The target was an NAD-dependent epimerase/dehydratase family protein from Actinomycetes.

Target sequence: MSEQGSVLVTGAGGVIGAHAAAEYARRPGWRVRGVSRRTPREAGWEHLAVDLRDADAARDGLAAAADTTHLVFGAYAERPTARELSEVNVGMLRHTLDGLAAAGAPLEHVTLYQGGKAYGAHMGFFNTPAKETDP

Starting binder: QEWVLFPVPDDREADDPDRERPAVPVVVTVRKDGGKYVITLTVIDADGEIYYTEREAADADELREALLAAVAARVAAALRRRR

All structures and mutation effects described here were predicted computationally, not measured.

## Variant 1

The binder's first strand took V to I at position 28, and its second helix took R to E at 64, L to V at 67 and V to A at 75. The variant greatly underperformed the starting design, the initial reference, in silico.

In the reference, V28 paired backbones with target L112, R64 formed a salt bridge with target D98, and L67 and V75 lay against largely nonpolar patches. The variant could not be placed reliably on the target. Charge repulsion from D98 and poorer packing were both plausible causes.

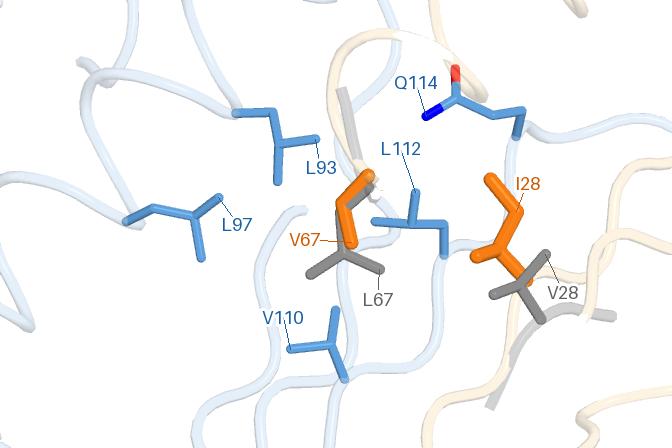
V to I at position 28 and L to V at 67, with old side chains gray, new ones orange, and target L93, L97, V110, L112 and Q114 blue. Throughout, dashed lines are the polar contacts of just the one model drawn; the description keeps to bonds found in a majority of the models.

## Variant 2

I to V at position 50, in the third strand, came with R to Y at 64 and A to T at 72 in the second helix. The predicted effect was strongly negative.

Binder I50 and A72 had only grazed the target, whereas R64 had paired with target D98. No dependable binding mode emerged, but tyrosine could not have supplied that salt bridge, making position 64 the leading suspect.

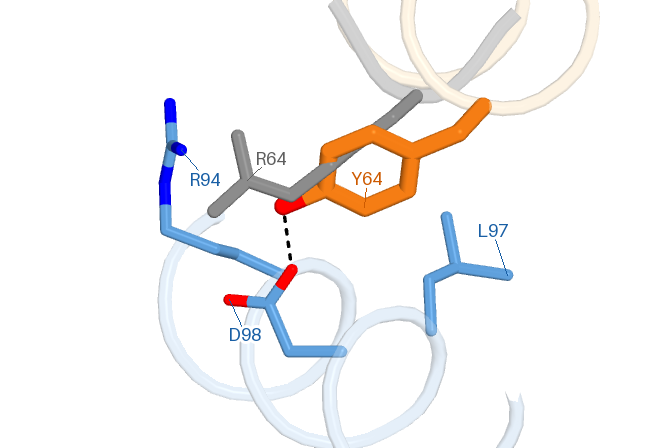
R to Y at position 64, with target R94, L97 and D98.

## Variant 3

Combining R to K at position 31, L to N at 68 and L to A at 79 had a large negative predicted effect.

Both leucines had faced the target from the second helix, L68 against target V90, L93 and R94, and L79 against A82 and L85. Binder R31 had made little contact. The new complex was uncertain, but polar asparagine and small alanine probably gave up hydrophobic packing.

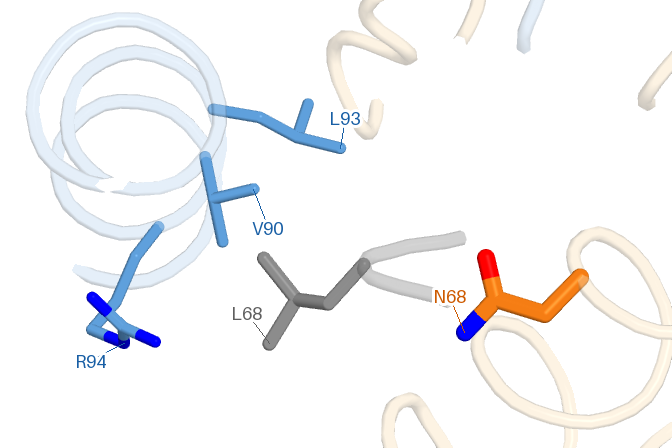
L to N at position 68, with the variant overlaid on the earlier pose beside target V90, L93 and R94.

## Variant 4

With V to W at position 75 alone, the binder underperformed in silico.

Valine had fitted against L85 and S86 on a target helix. The tryptophan variant had no trustworthy placement, possibly because the ring was too bulky for the space between the helices.

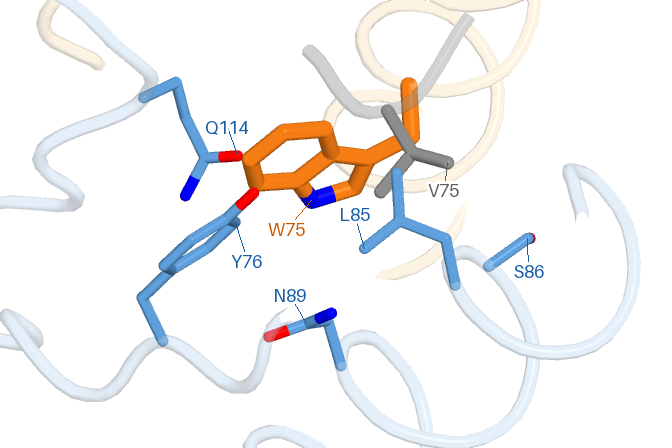
V to W at position 75, with target Y76, L85, S86, N89 and Q114.

## Variant 5

This variant carried K to N at position 32, T to I at 42, L to K at 68 and L to M at 79. It underperformed by a wide margin in silico.

On the binder's strands, K32 had paired backbones with target E108 and T42 had touched target F126. The new contacts could not be established. Position 68 again lost its leucine, and lysine would have put a positive charge beside nonpolar target V90 and L93 and the like-charged R94.

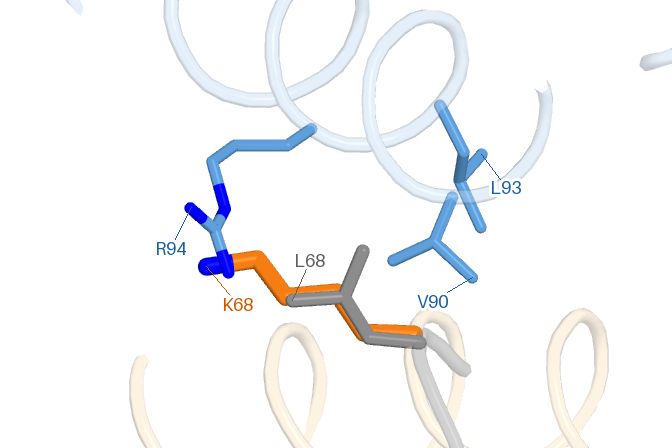
L to K at position 68, with target V90, L93 and R94.

## Variant 6

The sole mutation was A to W at position 60, in the second helix. Its predicted effect was positive, and the variant became the reference.

Alanine had made no consistent contact, while tryptophan reached target L97, A101 and L107. Covering this nonpolar patch probably accounted for the gain, although the binder also shifted and its T42 left target F126.

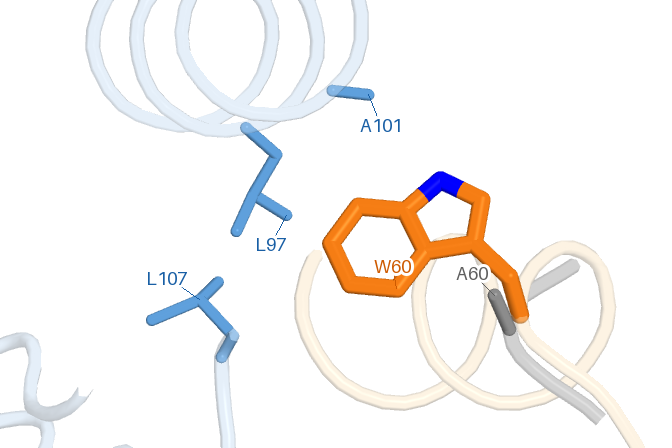
A to W at position 60, with target L97, A101 and L107.

## Variant 7

Y to L at position 52, R to K at 64 and R to I at 82 had a roughly neutral predicted effect and were not kept.

Lysine preserved the salt bridge to target D98 and leaned on L97, suggesting that either positive residue could serve. Position 52 lost its packing against target A130, and position 82 its bonds to target E78 and R79. The binder moved, and its R74 gained a hydrogen bond to the target Y113 backbone, perhaps offsetting those losses.

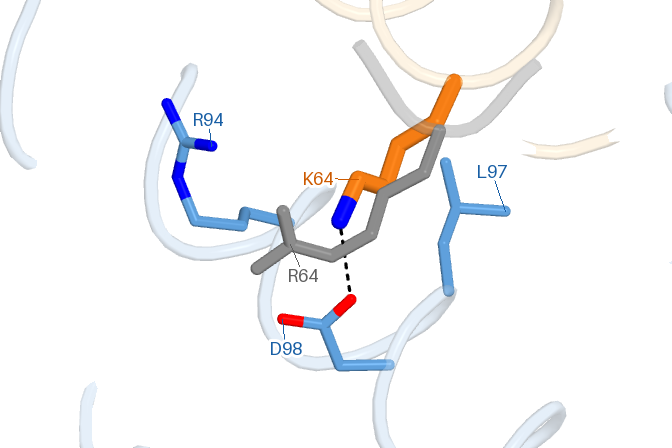
R to K at position 64, with target R94, L97 and D98.

## Variant 8

Two loop mutations, L to Y at position 5 and F to Y at 6, accompanied L to Y at 67. In silico, the variant heavily underperformed the reference.

Only L67 had made consistent contacts, within the patch formed by target L97, V110 and L112. No reliable complex was predicted. With variant 1, this hinted that the site suited leucine better than smaller or larger residues, though neither mutation was tested alone.

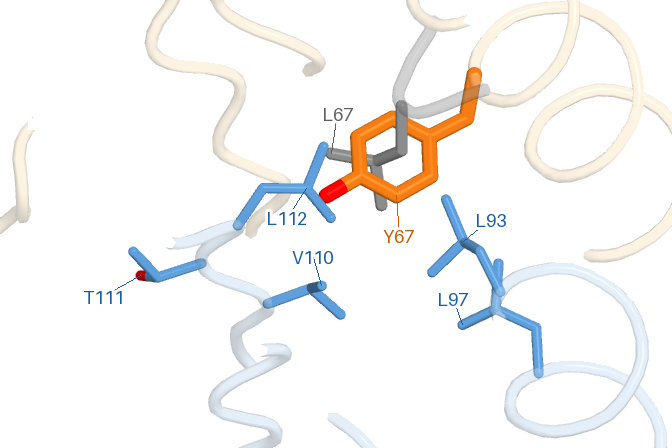
L to Y at position 67, with target L93, L97, V110, T111 and L112.

## Variant 9

V to L at position 24, V to L at 27 and Y to E at 51 were introduced together. The predicted effect was strongly positive, and all three entered the reference.

The binder repositioned, with first-strand residue 27 exchanging target A118 for Y113, whose aromatic ring offered leucine a broader surface. Loop residue 24 and third-strand residue 51 had no lasting contact before or after. L27 was thus the most visible explanation, but its share of the gain was not isolated.

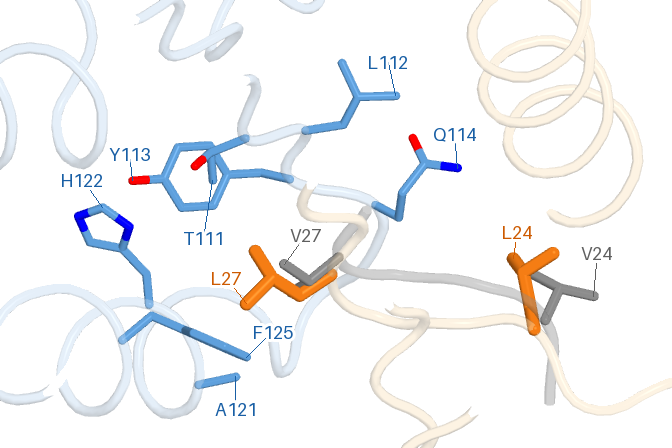
V to L at positions 27 and 24, with target residues including T111, Y113, A121 and F125.

## Variant 10

V to I at position 75, on its own, had a negative predicted effect.

Isoleucine kept target L85 and S86 and added N89, while the binder shifted and its R64 gained contact with target L97. The extra contacts did not explain the decline. As with tryptophan, a side chain larger than valine may have disturbed the fit between the helices.

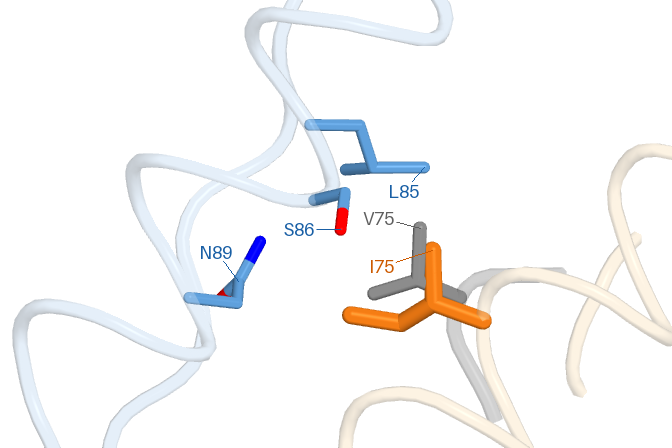
V to I at position 75, with target L85, S86 and N89.

## Variant 11

The mutations were F to I at position 6, R to S at 31, V to A at 71 and A to E at 72. Together they underperformed severely in silico.

Binder V71 had nestled against target N89, V90 and L93, but alanine only brushed the last two. That loss may have outweighed gains in the shifted complex, where E72 hydrogen-bonded to target S86 and packed against V90, and binder L27 reached target T111. Positions 6 and 31 still made little or no contact.

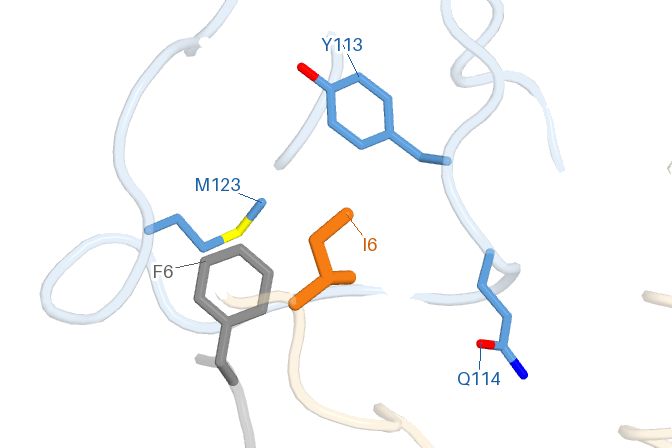
F to I at position 6, with the old binder overlaid on the new pose beside target Y113, Q114 and M123.

## Variant 12

This variant combined K to R at position 32, Y to W at 37, A to R at 46 and V to Q at 71. It outperformed the reference in silico and replaced it.

On the second strand, Y37 had only skimmed target L107, whereas the larger tryptophan lay against L107 and E108, a plausible source of the gain. R32 kept the lysine's contacts, and R46 stayed off the interface. Unlike alanine, Q71 still packed against target V90 and L93, although it gave up N89 and binder L67 lost target L112.

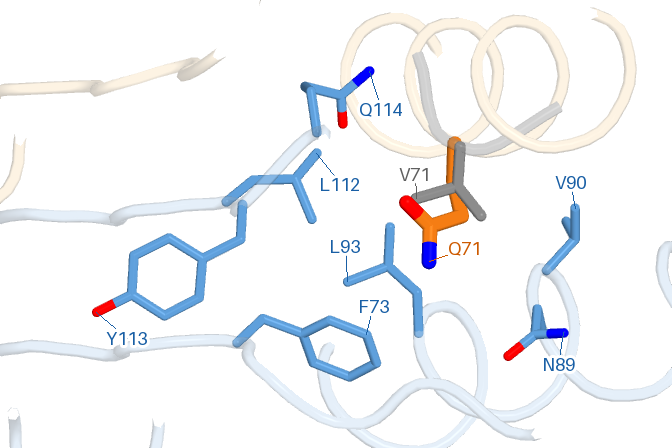
V to Q at position 71, with target residues including F73, N89, V90 and L93.

## Variant 13

V to E at position 4, V to I at 8, L to I at 24 and R to G at 74 had a negative predicted effect.

The three loop positions remained without stable contacts. Binder R74 had rested against target Y76 and Q114 and hydrogen-bonded to the Y113 backbone. Glycine lost nearly all of this and may also have loosened the helix. The binder moved, and its R82 lost a hydrogen bond to target R79.

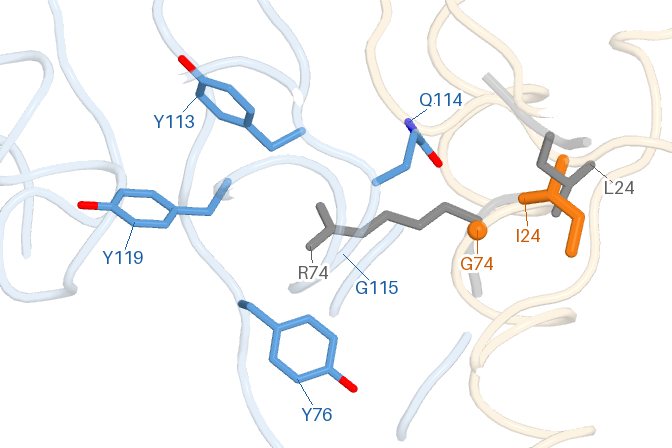
R to G at position 74 and L to I at 24, with target Y76, Y113, Q114, G115 and Y119.

## Variant 14

F to I at position 6 was next tested alone. It performed about level with the reference in silico and was not retained.

Isoleucine gained contact with target F126, binder L5 with target H19 and Y113, and binder R74 with the target Q114 backbone. These additions brought no evident benefit. The result also suggested that variant 11 had suffered from its other mutations.

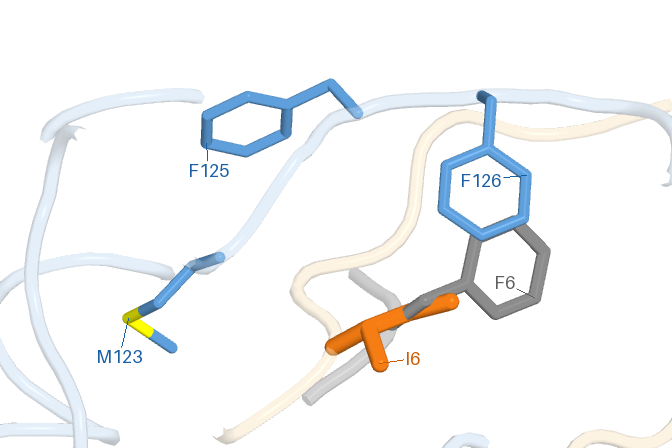
F to I at position 6, with target M123, F125 and F126.

## Variant 15

With E to F at position 2, V to L at 26, Y to A at 52 and W to F at 60, the binder underperformed in silico.

F60 retained target A101 but no longer reached L97 or L107. Residue 26 traded its backbone hydrogen bond with target Q114 for packing against A121. Either loss could have mattered, since positions 2 and 52 had been peripheral. New contacts from binder L68 to target V90 and binder Q71 to target N89 did not compensate.

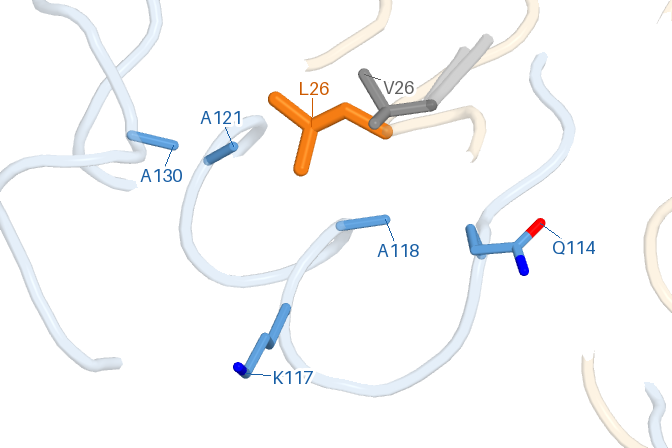
V to L at position 26, with target Q114, K117, A118, A121 and A130.

## Variant 16

P to D at position 9 came with T to A at 29 and L to V at 79. The predicted effect was negative.

Loop position 9 stayed clear of the target. Shortening first-strand residue 29 removed its packing against target T111, and V79 reached target A82 but not L85. Both sites may have needed the larger side chain.

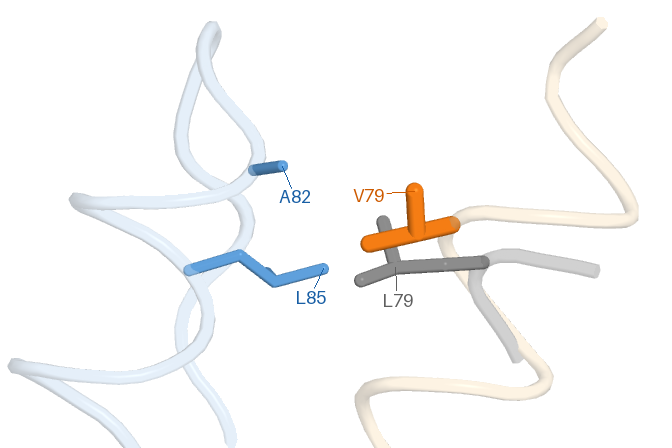
L to V at position 79, with target A82 and L85.

## Variant 17

T to A at position 29 and L to V at 79 recurred, now with R to S at 74. This combination greatly underperformed in silico.

Packing against target T111 and L85 was lost again. Serine hydrogen-bonded to target Q114 but lacked the arginine's contacts with Y76 and Y113. The steeper decline than in variant 16 suggested that these losses accumulated.

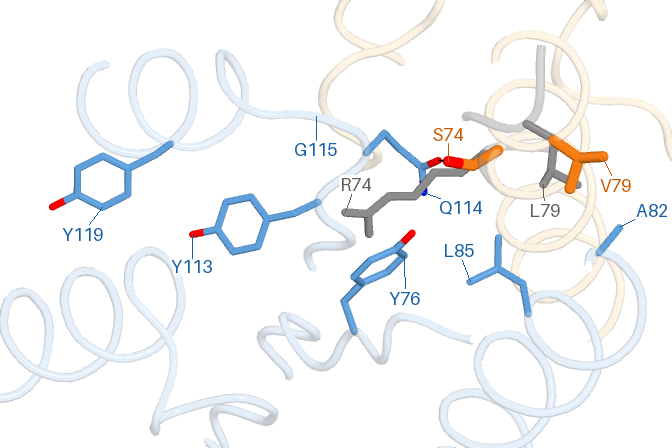
R to S at position 74 and L to V at 79, with target residues including Y76, A82, L85, Y113 and Q114.

## Variant 18

By itself, R to S at position 74 had a negative predicted effect, milder than that of variant 17.

The binder shifted, and serine touched target Q114 and hydrogen-bonded to the G115 backbone, without reaching Y76 or Y113. Together with the glycine variant, this suggested that arginine's length mattered and that a substitute hydrogen bond was not enough.

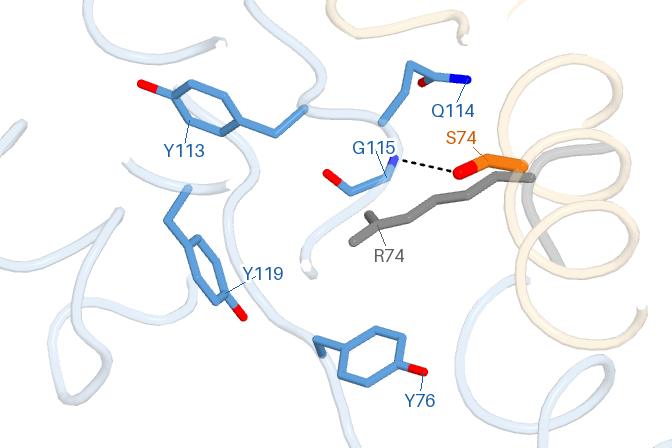
R to S at position 74, with target Y76, Y113, Q114, G115 and Y119.

## The resulting design

Variant 12 was the best overall and far outperformed the starting binder in silico. It carried L24, L27, R32, W37, R46, E51, W60 and Q71, accumulated from variants 6, 9 and 12, and its interface was predicted with confidence.

Final binder: QEWVLFPVPDDREADDPDRERPALPVLVTVRRDGGKWVITLTVIDRDGEIEYTEREAADWDELREALLAAQAARVAAALRRRR

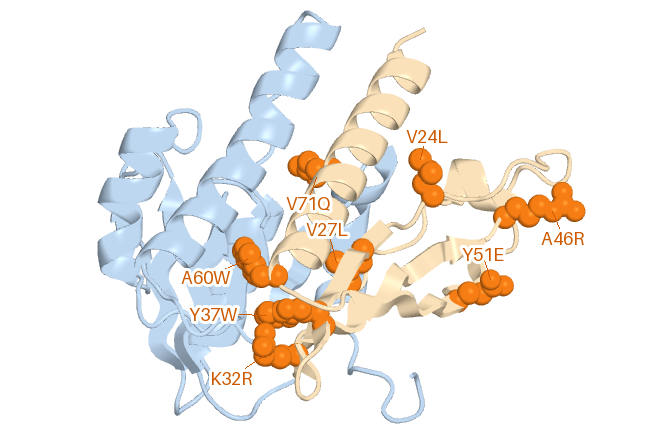
The whole final complex, with the target pale blue, the binder pale orange and side chains that differ from the start as orange spheres.

## What the predictions favored

The predictions favored a binder that combined strand pairing with a closely fitted helix. Binder V26, V28, V30 and R32 made backbone hydrogen bonds to target Q114, L112, V110 and E108, respectively, while binder L27 and T29 covered target Y113 and T111.

Large aromatic residues suited the area around target L107. Binder W60, spanning target L97, A101 and L107, was the only gain isolated by a single mutation. W37, like L27, arrived within a favorable group.

Along the binder's helix, the preferred pattern was arginine or lysine at 64 facing target D98, leucine at 67, 68 and 79, and compact valine at 75. Position 71 appeared to need enough length to pack against target V90 and L93, as valine and glutamine had. Position 74 favored arginine, which reached target Y76, Y113 and Q114.

The clearest changes to avoid were enlarging binder V75 and shortening R74, each unfavorable on its own. Grouped mutations also argued against removing the positive charge at 64, replacing the helix's interface leucines, or shrinking residues 29, 60 and 71. Extra contacts, whether from position 75 or the binder's N-terminal loop, were not in themselves a sign of better predicted binding.